Side-chain replacements in a minibinder against a nitrate ABC transporter ATPase

The target was a nitrate ABC transporter ATPase from the Terrabacteria group.

Target sequence: MSNIKVEKVFKRFVRRGQMTDALRDVNLEFKQGTFVSLIGPSGCGKSTLLRIIGGLMEASEGMISVGGQTPQQAQAAKQFGFVPQAPALFPWRTVLENMNLPFEVNRKAGINLSDREDPVELLQSVGLGDFIHAYAKELSGGMQQRVGIARAFGSGAPILLMDEPFSALDEITREMISYQLLNIWETHQKTVIFVTHSLREAVLLSDKVVVMSSRPGRISQVIDIDLPRPRTPDIEDSDEFHHYVSLIRGQLRERWG

Starting binder sequence: MALSEEQVEKLLEALALIAGTNADKVKATETFKRLKRRMVKYSAKGDVAALKQTDAEYIEFVN

Backbone model:
């Protein structure tokens, strides 16, 4: 069970002898199998919240339950797959060898390799079937990020944490990779928490969009995205899509600092 | 393929995250600093065998 409950979470940092509030009284729930985006201005604590949920950072106050476990317990049980902002491919490994990394680092977790999803099929689902034996230098930045996404979906983790995975990519590439992410998600339907600055990505990809404000990081609004799935390019031209983008933009502009 | 210290550090941080370990704690260890220096060295030499040996040692460390 992968429901995630965030209850009264605070996070404070000390820098140069000064304490700052990064997160204040954060309350959220993420239902199993849903795609949820976190969006807000720079420095609003989106990545901080993501790391606390993933067991990679401790909250100062509050509680988080991940399917009845603490974040640290869930992390030790390998419940999380992480997609960082920069592509994380070793340049001396092929694409296929990079796909194997989660199983090499989690060898002691007792994962049955015979139950492992075929990495070739995963790569095909993100349009990289012809690049299995390629090296990272032979791939564009967008192709490298698609390997990272496929690797995370293939890891067996039921919860994926994505930290601005498209931020370094040009607009056309972001459009293409968004639909490839939707395609692989539709067939795996993992719980996804997706940090982004992009209104388009948040509305296109998500079942819910969490709007955060900054200084300190707080939940401003939670918006249910009631657009049909599967999401096809035609949805972006719809009045409903535009409505959600405008609504979120309005919330962000009220908090501009 | 020569990699900078910063490039190697980012790769090793990403692998720590893939392993589900605390990257900030890993970065503070002498093991991390030693393996980072070795990867920078071997990438400058183009020594793929040594790079694979070093990445295997890092994988064992974060496992």
């Amino acid at each position: 069970m992968s429901n995630i409950k965030v209850e009264k979470v605070f996070k404070r940092f000390v820098r140069r002898g000064q304490m700052t509030d990064a997160l204040r009284d954060v309350n959220l729930e993420f239902k199993q199998g849903t795609f949820v985006s976190l969006i807000g201005p720079s420095g609003c604590g989106k990545s901080t919240l993501l790391r606390i949920i993933g067991g990679l950072m401790e909250a100062s106050e509050g509680m988080i339950s991940v399917g009845g476990q603490t974040p640290q317990q869930a992390q030790a049980a390998k419940q999380f797959g992480f997609v960082p902002q920069a592509p994380a491919l070793f340049p001396w490994r092929t694409v296929l060898e990079n796909m194997n990394l989660p199983f090499e680092v989690n060898r002691k977790a007792g994962i049955n390799l015979s139950d492992r999803e075929d990495p070739v099929e995963l790569l095909q689902s993100v349009g990289l079937g012809d690049f299995i034996h390629a090296y990272a230098k032979e791939l564009s930045g967008g192709m490298q990020q698609r390997v990272g996404i496929a690797r995370a979906f293939g890891s067996g983790a039921p919860i994926l944490l994505m930290d601005e995975p498209f931020s370094a990519l040009d607009e056309i590439t972001r459009e293409m990779i968004s639909y490839q992410l939707l395609n692989i998600w539709e067939t795996h339907q993992k719980t996804v928490i997706f940090v982004t600055h992009s209104l388009r990505e948040a509305v296109l990809l998500s079942d819910k969009v969490v709007v955060m404000s900054s200084r300190p990081g707080r939940i401003s609004q939670v918006i249910d995205i009631d657009l049909p799935r599967p999401r096809t390019p035609d949805i972006e031209d719809s009045d409903e899509f535009h409505h959600y983008v405008s609504l979120i933009r309005g919330q962000l502009r009220e908090r501009w600092g | 393929m020569a990699l900078s210290e910063e490039q190697v550090e980012k790769l090793l941080e990403a692998l720590a995250l893939i392993a589900g370990t605390n990257a900030d704690k890993v970065k503070a260890t002498e093991t991390f600093k030693r393996l980072k220096r070795r990867m920078v060295k071997y990438s400058a030499k183009g020594d793929v065998a040594a790079l694979k040996q070093t990445d295997a040692e890092y994988i064992e460390f974060v496992n």

Every structure and binding effect described here was predicted by computation, and none was measured.

1. The first design made the replacement L15V in helix 1 of the starting binder, where leucine had touched the target's F90, L101 and V105. It scored far above the start and became the parent, the best design so far and the basis for further replacements. Valine kept F90 and L101, while the binder's A14, L17 and I59 reached target residues P84, R51 and F90, respectively. A better local fit may have let these residues settle, outweighing lost contacts with the target's K108.

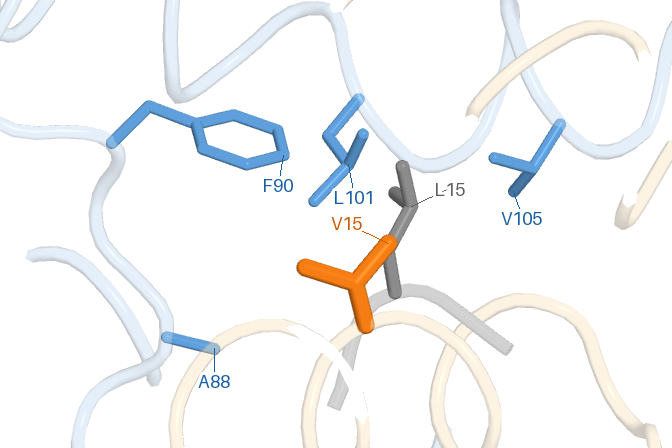
L15V is shown with the old side chain in gray, the new one in orange, and target residues A88, F90, L101 and V105 in blue. In every panel, a dashed line is a polar contact in that particular model; the discussion ignores those that don't recur across predictions.

2. L51I changed a leucine in binder helix 4 that rested against the target's W92. The modelled interface deteriorated, and the parent was kept. Isoleucine still touched W92, so the contacts did not explain the decline; its branching near the backbone may have suited this position less well.

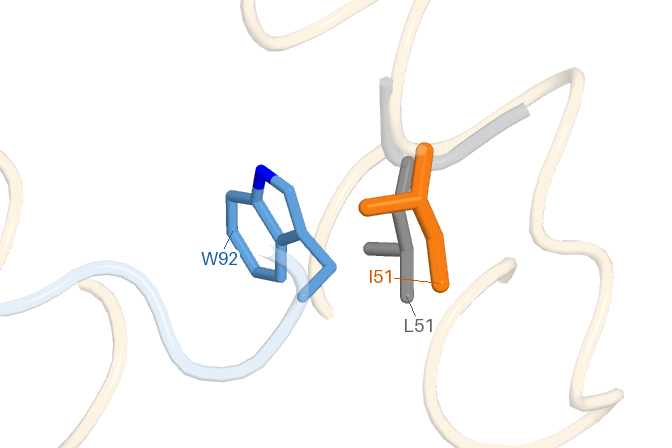
L51I is shown beside target residue W92.

3. T21I replaced a binder loop threonine that only grazed the target's L56. The replacement was predicted to be neutral and was not retained. Isoleucine brushed target residues L56 and Q75, probably burying too little of its hydrophobic surface to matter.

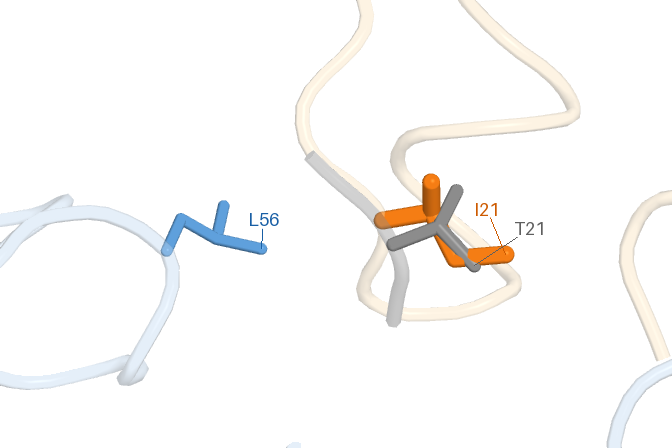
T21I appears with target residue L56.

4. T21R changed the same threonine near target L56, while I59V shortened a helix 4 residue lying against the target's F90, E104 and V105. The pair was predicted to be beneficial, and this design became the parent. Arginine remained marginal, and valine gave up F90 but kept E104 and V105. The binder's I18 gained a backbone hydrogen bond to target N106, and its V62 met target V105. The smaller residue at 59 may have eased the fit, although neither replacement was tested alone.

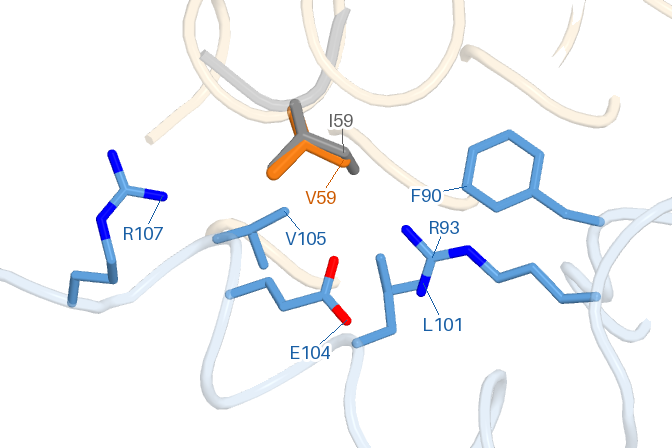
I59V is shown among target residues F90, R93, L101, E104, V105 and R107.

5. V15M and L17I altered helix 1, where valine had contacted the target's F90 and L101, and leucine its R51 and F82. The design scored below the parent and was set aside. Methionine kept valine's partners, isoleucine exchanged target R51 for L56, and the binder's I18 lost target P84. Either new shape could have disturbed the seating of the helix.

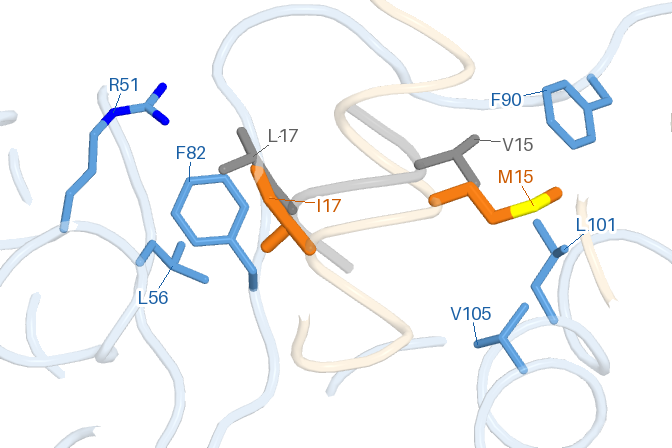
V15M and L17I appear with target residues R51, L56, F82, F90, L101 and V105.

6. A14I and L17Y enlarged two helix 1 residues, the alanine beside target P84 and A88 and the leucine beside target R51 and F82. The modelled interface neither improved nor deteriorated, so the parent stayed. Isoleucine kept alanine's partners. Tyrosine spread across the target's G54, L56, Q75, F80 and F82 and hydrogen-bonded to the G54 backbone. Losses nearby, including the bond from binder N22 to the target's L56 backbone, may have offset this broader contact.

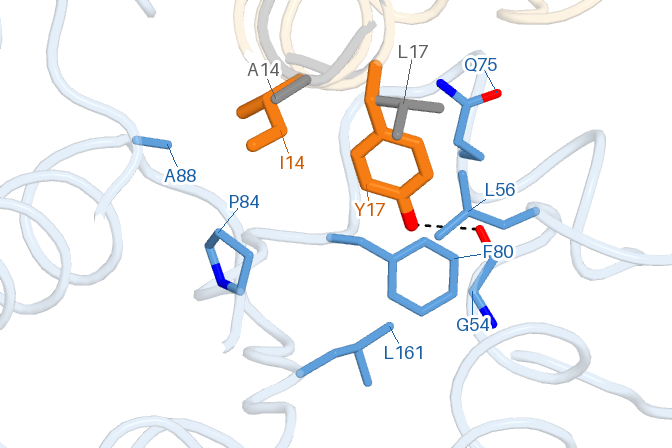
L17Y and A14I are shown with target residues G54, L56, Q75, F80, P84, A88 and L161, with the old binder superimposed on the new pose.

7. V15W replaced the valine against target F90 and L101, and A19N replaced an alanine that touched target V105 and hydrogen-bonded through its backbone to target K78. This design scored about level with the parent and was not adopted. Tryptophan lay against the target's A88, F90 and P102, while asparagine kept only a faint contact with K78. The binder's I18 lost target P102 and N106. The large ring may have compensated for these losses, which suggested that size alone did not govern position 15.

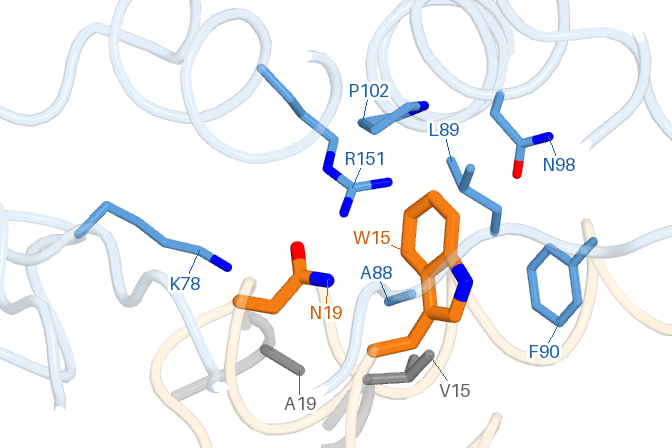
V15W and A19N appear among target residues K78, A88, L89, F90, N98, P102 and R151.

8. M1R and L51G changed the binder's first residue and a helix 4 leucine, both in contact with target W92. Together they were predicted to be deleterious and were dropped. Arginine merely skimmed target K137, glycine scarcely reached W92, and the binder's I18 and A19 lost their backbone hydrogen bonds to the target. Removing hydrophobic cover from W92 was a plausible cause, even though binder V48 moved into contact with it.

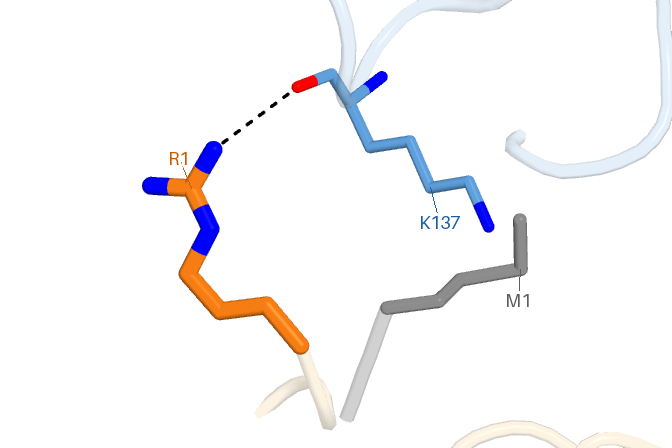
M1R is shown near target residue K137, with the old binder overlaid on the new pose.

9. G20I replaced a loop glycine in slight contact with target L56 and Q75, and K52R a helix 4 lysine at the edge of target W92. The result was predicted to be neutral, leaving the parent in place. Isoleucine nestled against the target's L56, Q75, F80 and G81, while arginine formed a salt bridge with its E97 and a hydrogen bond to its W92 backbone. The cost of ordering the loop or stripping water from the charges may have cancelled these gains.

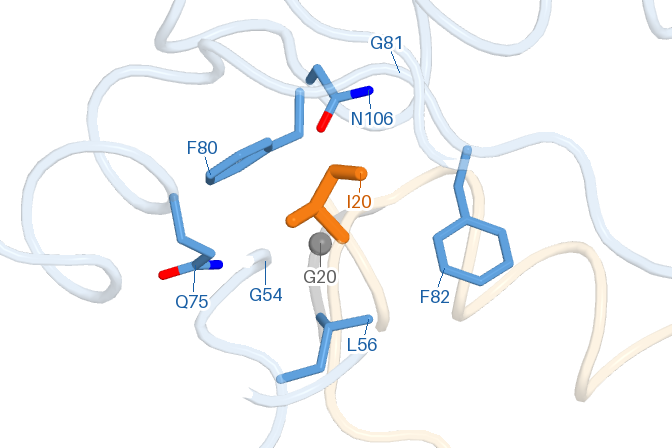
G20I appears with target residues G54, L56, Q75, F80, G81, F82 and N106.

10. N22D and N63Q changed two loop asparagines. The first had touched target L56 and hydrogen-bonded to its backbone; the second had done likewise with target R107 and also touched V105. The design scored much like the parent, which was retained. Aspartate stayed against L56 without the bond, and glutamine shifted from R107 to target K108 while keeping V105. The binder's end seemed able to adopt alternative arrangements of similar value.

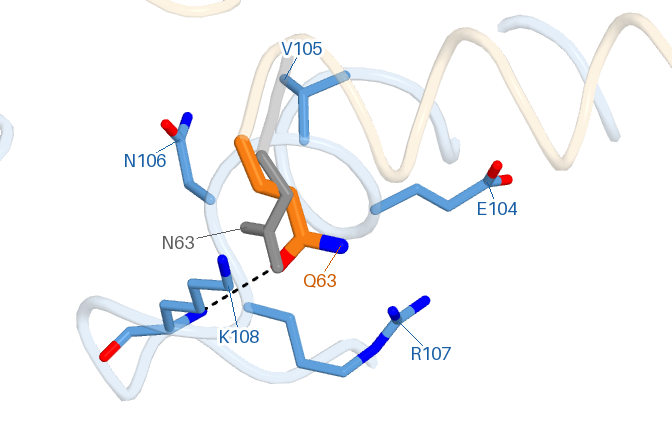
N63Q is shown beside target residues E104, V105, N106, R107 and K108.

11. N22D alone replaced the asparagine that lay against target L56 and bonded to its backbone. The modelled interface was about as good as before, and the parent stood. Aspartate preserved the contact but, lacking an amide donor, lost the hydrogen bond. That bond therefore appeared to contribute little.

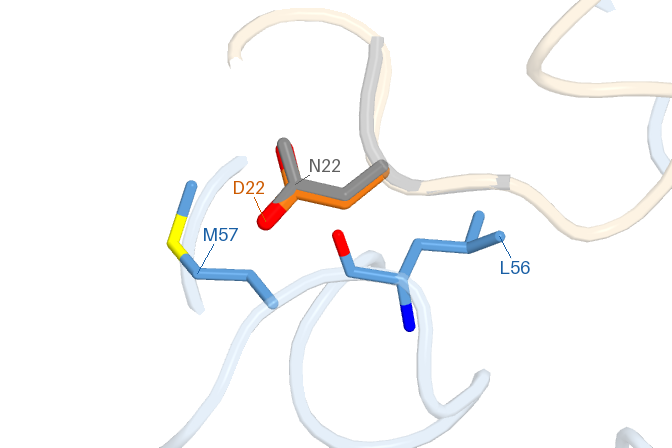
N22D appears next to target residues L56 and M57.

12. D55E lengthened a helix 4 aspartate that touched the target's F90 and W92, hydrogen-bonded to W92 and formed a salt bridge with R93. Predicted to be neutral, it was not carried forward. Glutamate preserved all these interactions but came close to the like charge of target E104. The site apparently accommodated a carboxylate at either length.

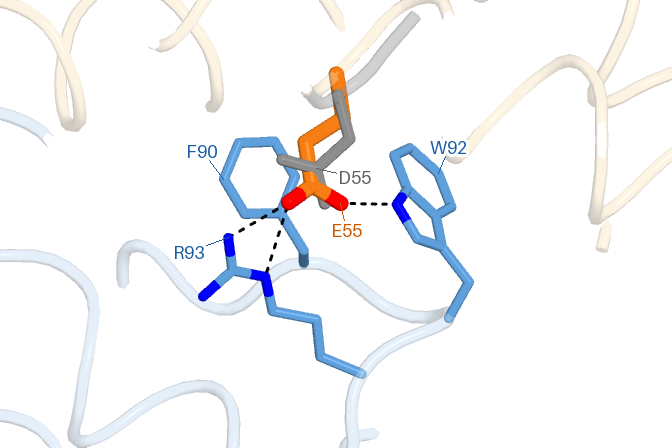
D55E is shown with target residues F90, W92 and R93.

13. R21W put an aromatic ring in place of the loop arginine that grazed target L56. The design scored on a par with the parent and did not displace it. Tryptophan hardly engaged L56 either, although contacts at the binder's far end shifted toward target K108. Position 21 probably lay too far out for its chemistry to count.

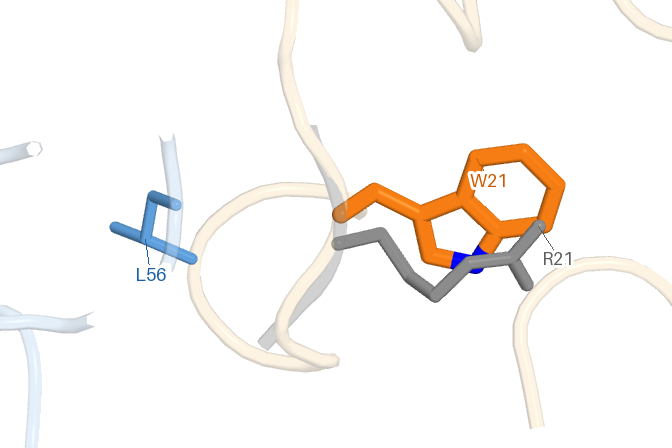
R21W appears beside target residue L56.

14. A19M and V59F enlarged the alanine that contacted target K78 and V105 and the valine that contacted target E104 and V105. The modelled interface deteriorated, and both were discarded. Phenylalanine reached the target's F90, L101, P102 and V105, but the binder's V15 lost L101 and its I18 lost P102. Methionine gave up V105 and the backbone bond to K78. The ring may have crowded helix 1 away from its partners, though methionine could also have been responsible.

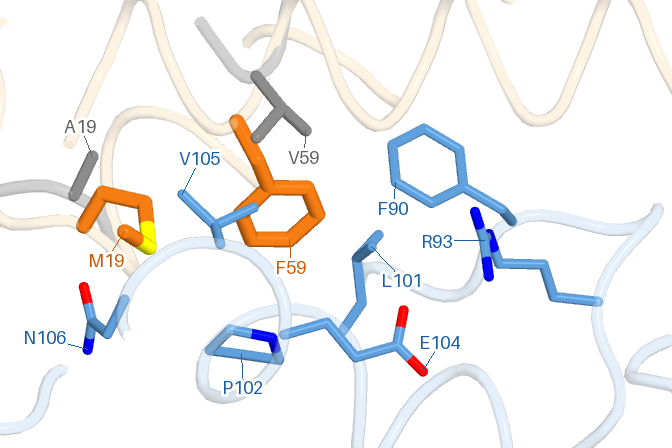
V59F and A19M are shown with target residues F90, R93, L101, P102, E104, V105 and N106.

15. N22Q extended the asparagine bonded to the target's L56 backbone, and K52R replaced the lysine that skirted target W92. The combination was predicted to be neutral and was not kept. Glutamine touched L56 without the bond, while arginine again engaged target E97 and the W92 backbone. These polar links may have been too exposed to water to add much.

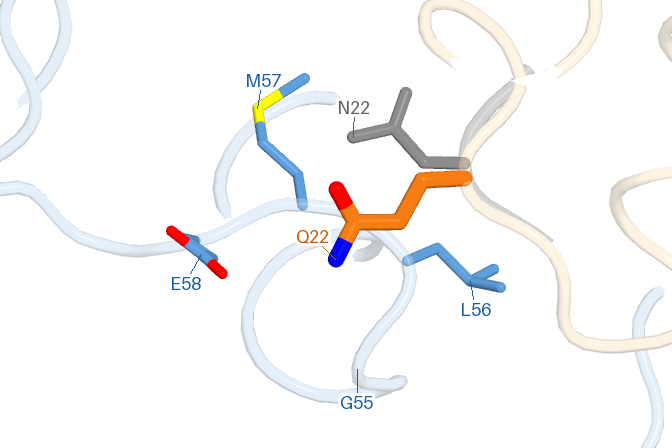
N22Q appears with target residues G55, L56, M57 and E58.

16. R21K changed the arginine near target L56, and D55E the aspartate held by target F90, W92 and R93. With no appreciable difference in score, the parent remained. Lysine stayed peripheral, and glutamate again kept aspartate's partners while approaching target E104. Conserving the charges and main contacts probably explained the tolerance.

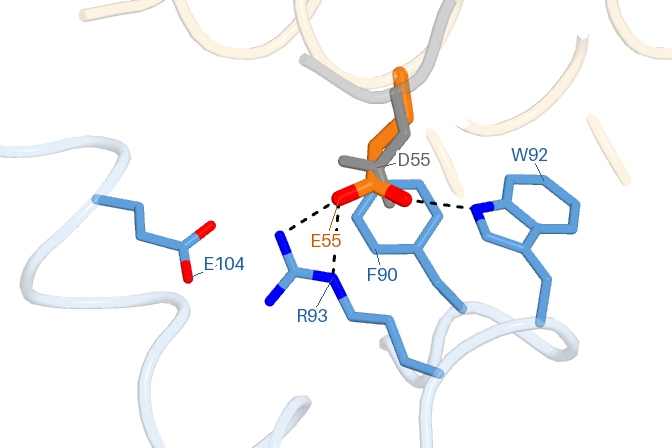
D55E is shown among target residues F90, W92, R93 and E104.

17. A14G removed the helix 1 methyl group facing target P84 and A88, while M39V shortened a helix 3 methionine against target W92. The modelled interface improved, making this design the parent. Glycine made only slight contact with P84 and A88, and valine retained W92. Salt bridges formed from binder E13 to target R51 and from binder E60 to target K108, whose backbone also bonded to binder N63. Less bulk may have allowed better seating, but the two replacements were not separated.

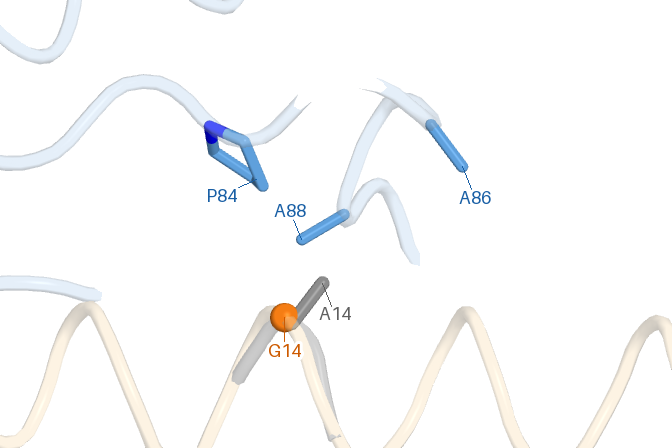
A14G appears with target residues P84, A86 and A88.

18. L17E replaced the leucine against the target's R51, L56 and F82, and E30S a helix 3 glutamate with no consistent target partner. The design scored about the same as the parent and was not taken further. The new glutamate kept L56 and F82 and formed a salt bridge with R51, while binder E13 lost its own. One charge pair seemed simply to have substituted for another.

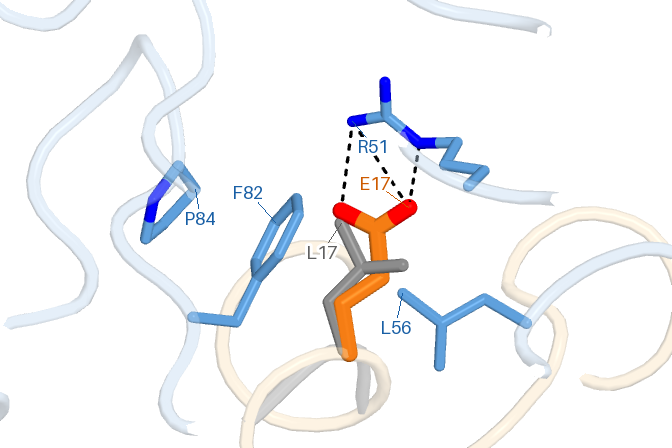
L17E is shown beside target residues R51, L56, F82 and P84.

Design 17 was the best overall. It carried A14G, L15V, T21R, M39V and I59V, scored far above the starting binder, and had a confidently predicted interface.

Final binder sequence: MALSEEQVEKLLEGVALIAGRNADKVKATETFKRLKRRVVKYSAKGDVAALKQTDAEYVEFVN

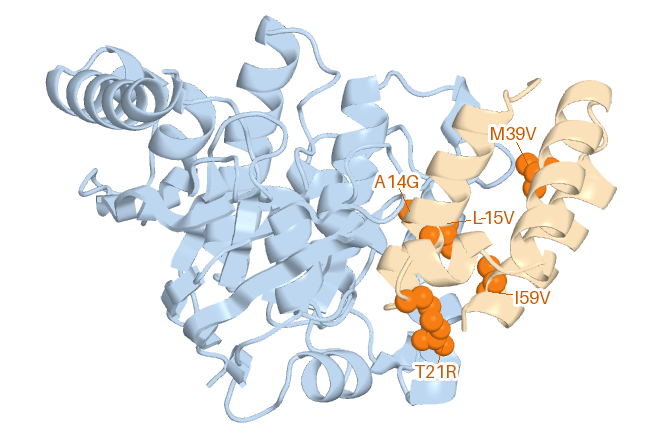
The whole final complex is shown with the target in pale blue, the binder in pale orange, and side chains that differ from the start as orange spheres.

The predictions favored compact hydrophobic side chains over the target's A88, L89, F90, L101, P102 and V105, supplied by the binder's L11, V15, I18, A19, V59 and V62. Valine in place of leucine at 15 was the clearest single gain. Target W92 was covered by binder V39 and L51, with leucine preferred to isoleucine at 51. Glycine at 14 and valine at 39 and 59 belonged to beneficial pairs, so their individual value remained uncertain.

Around this core, the favored models placed acids opposite the target's basic residues: binder E13 or E17 against R51, D55 or E55 against R93, and E60 against R107 and K108. The backbones of binder I18 and A19 bonded to target N106 and K78, and binder position 17 covered target L56 and F82. Binder positions 20, 21, 22, 52 and 63 tolerated the replacements tried.

The predictions argued against isoleucine at 51 and against the pairs M1R with L51G, V15M with L17I, and A19M with V59F. Extra bulk and extra polar links often brought no predicted benefit, so a new contact was best judged alongside whatever its neighbors lost.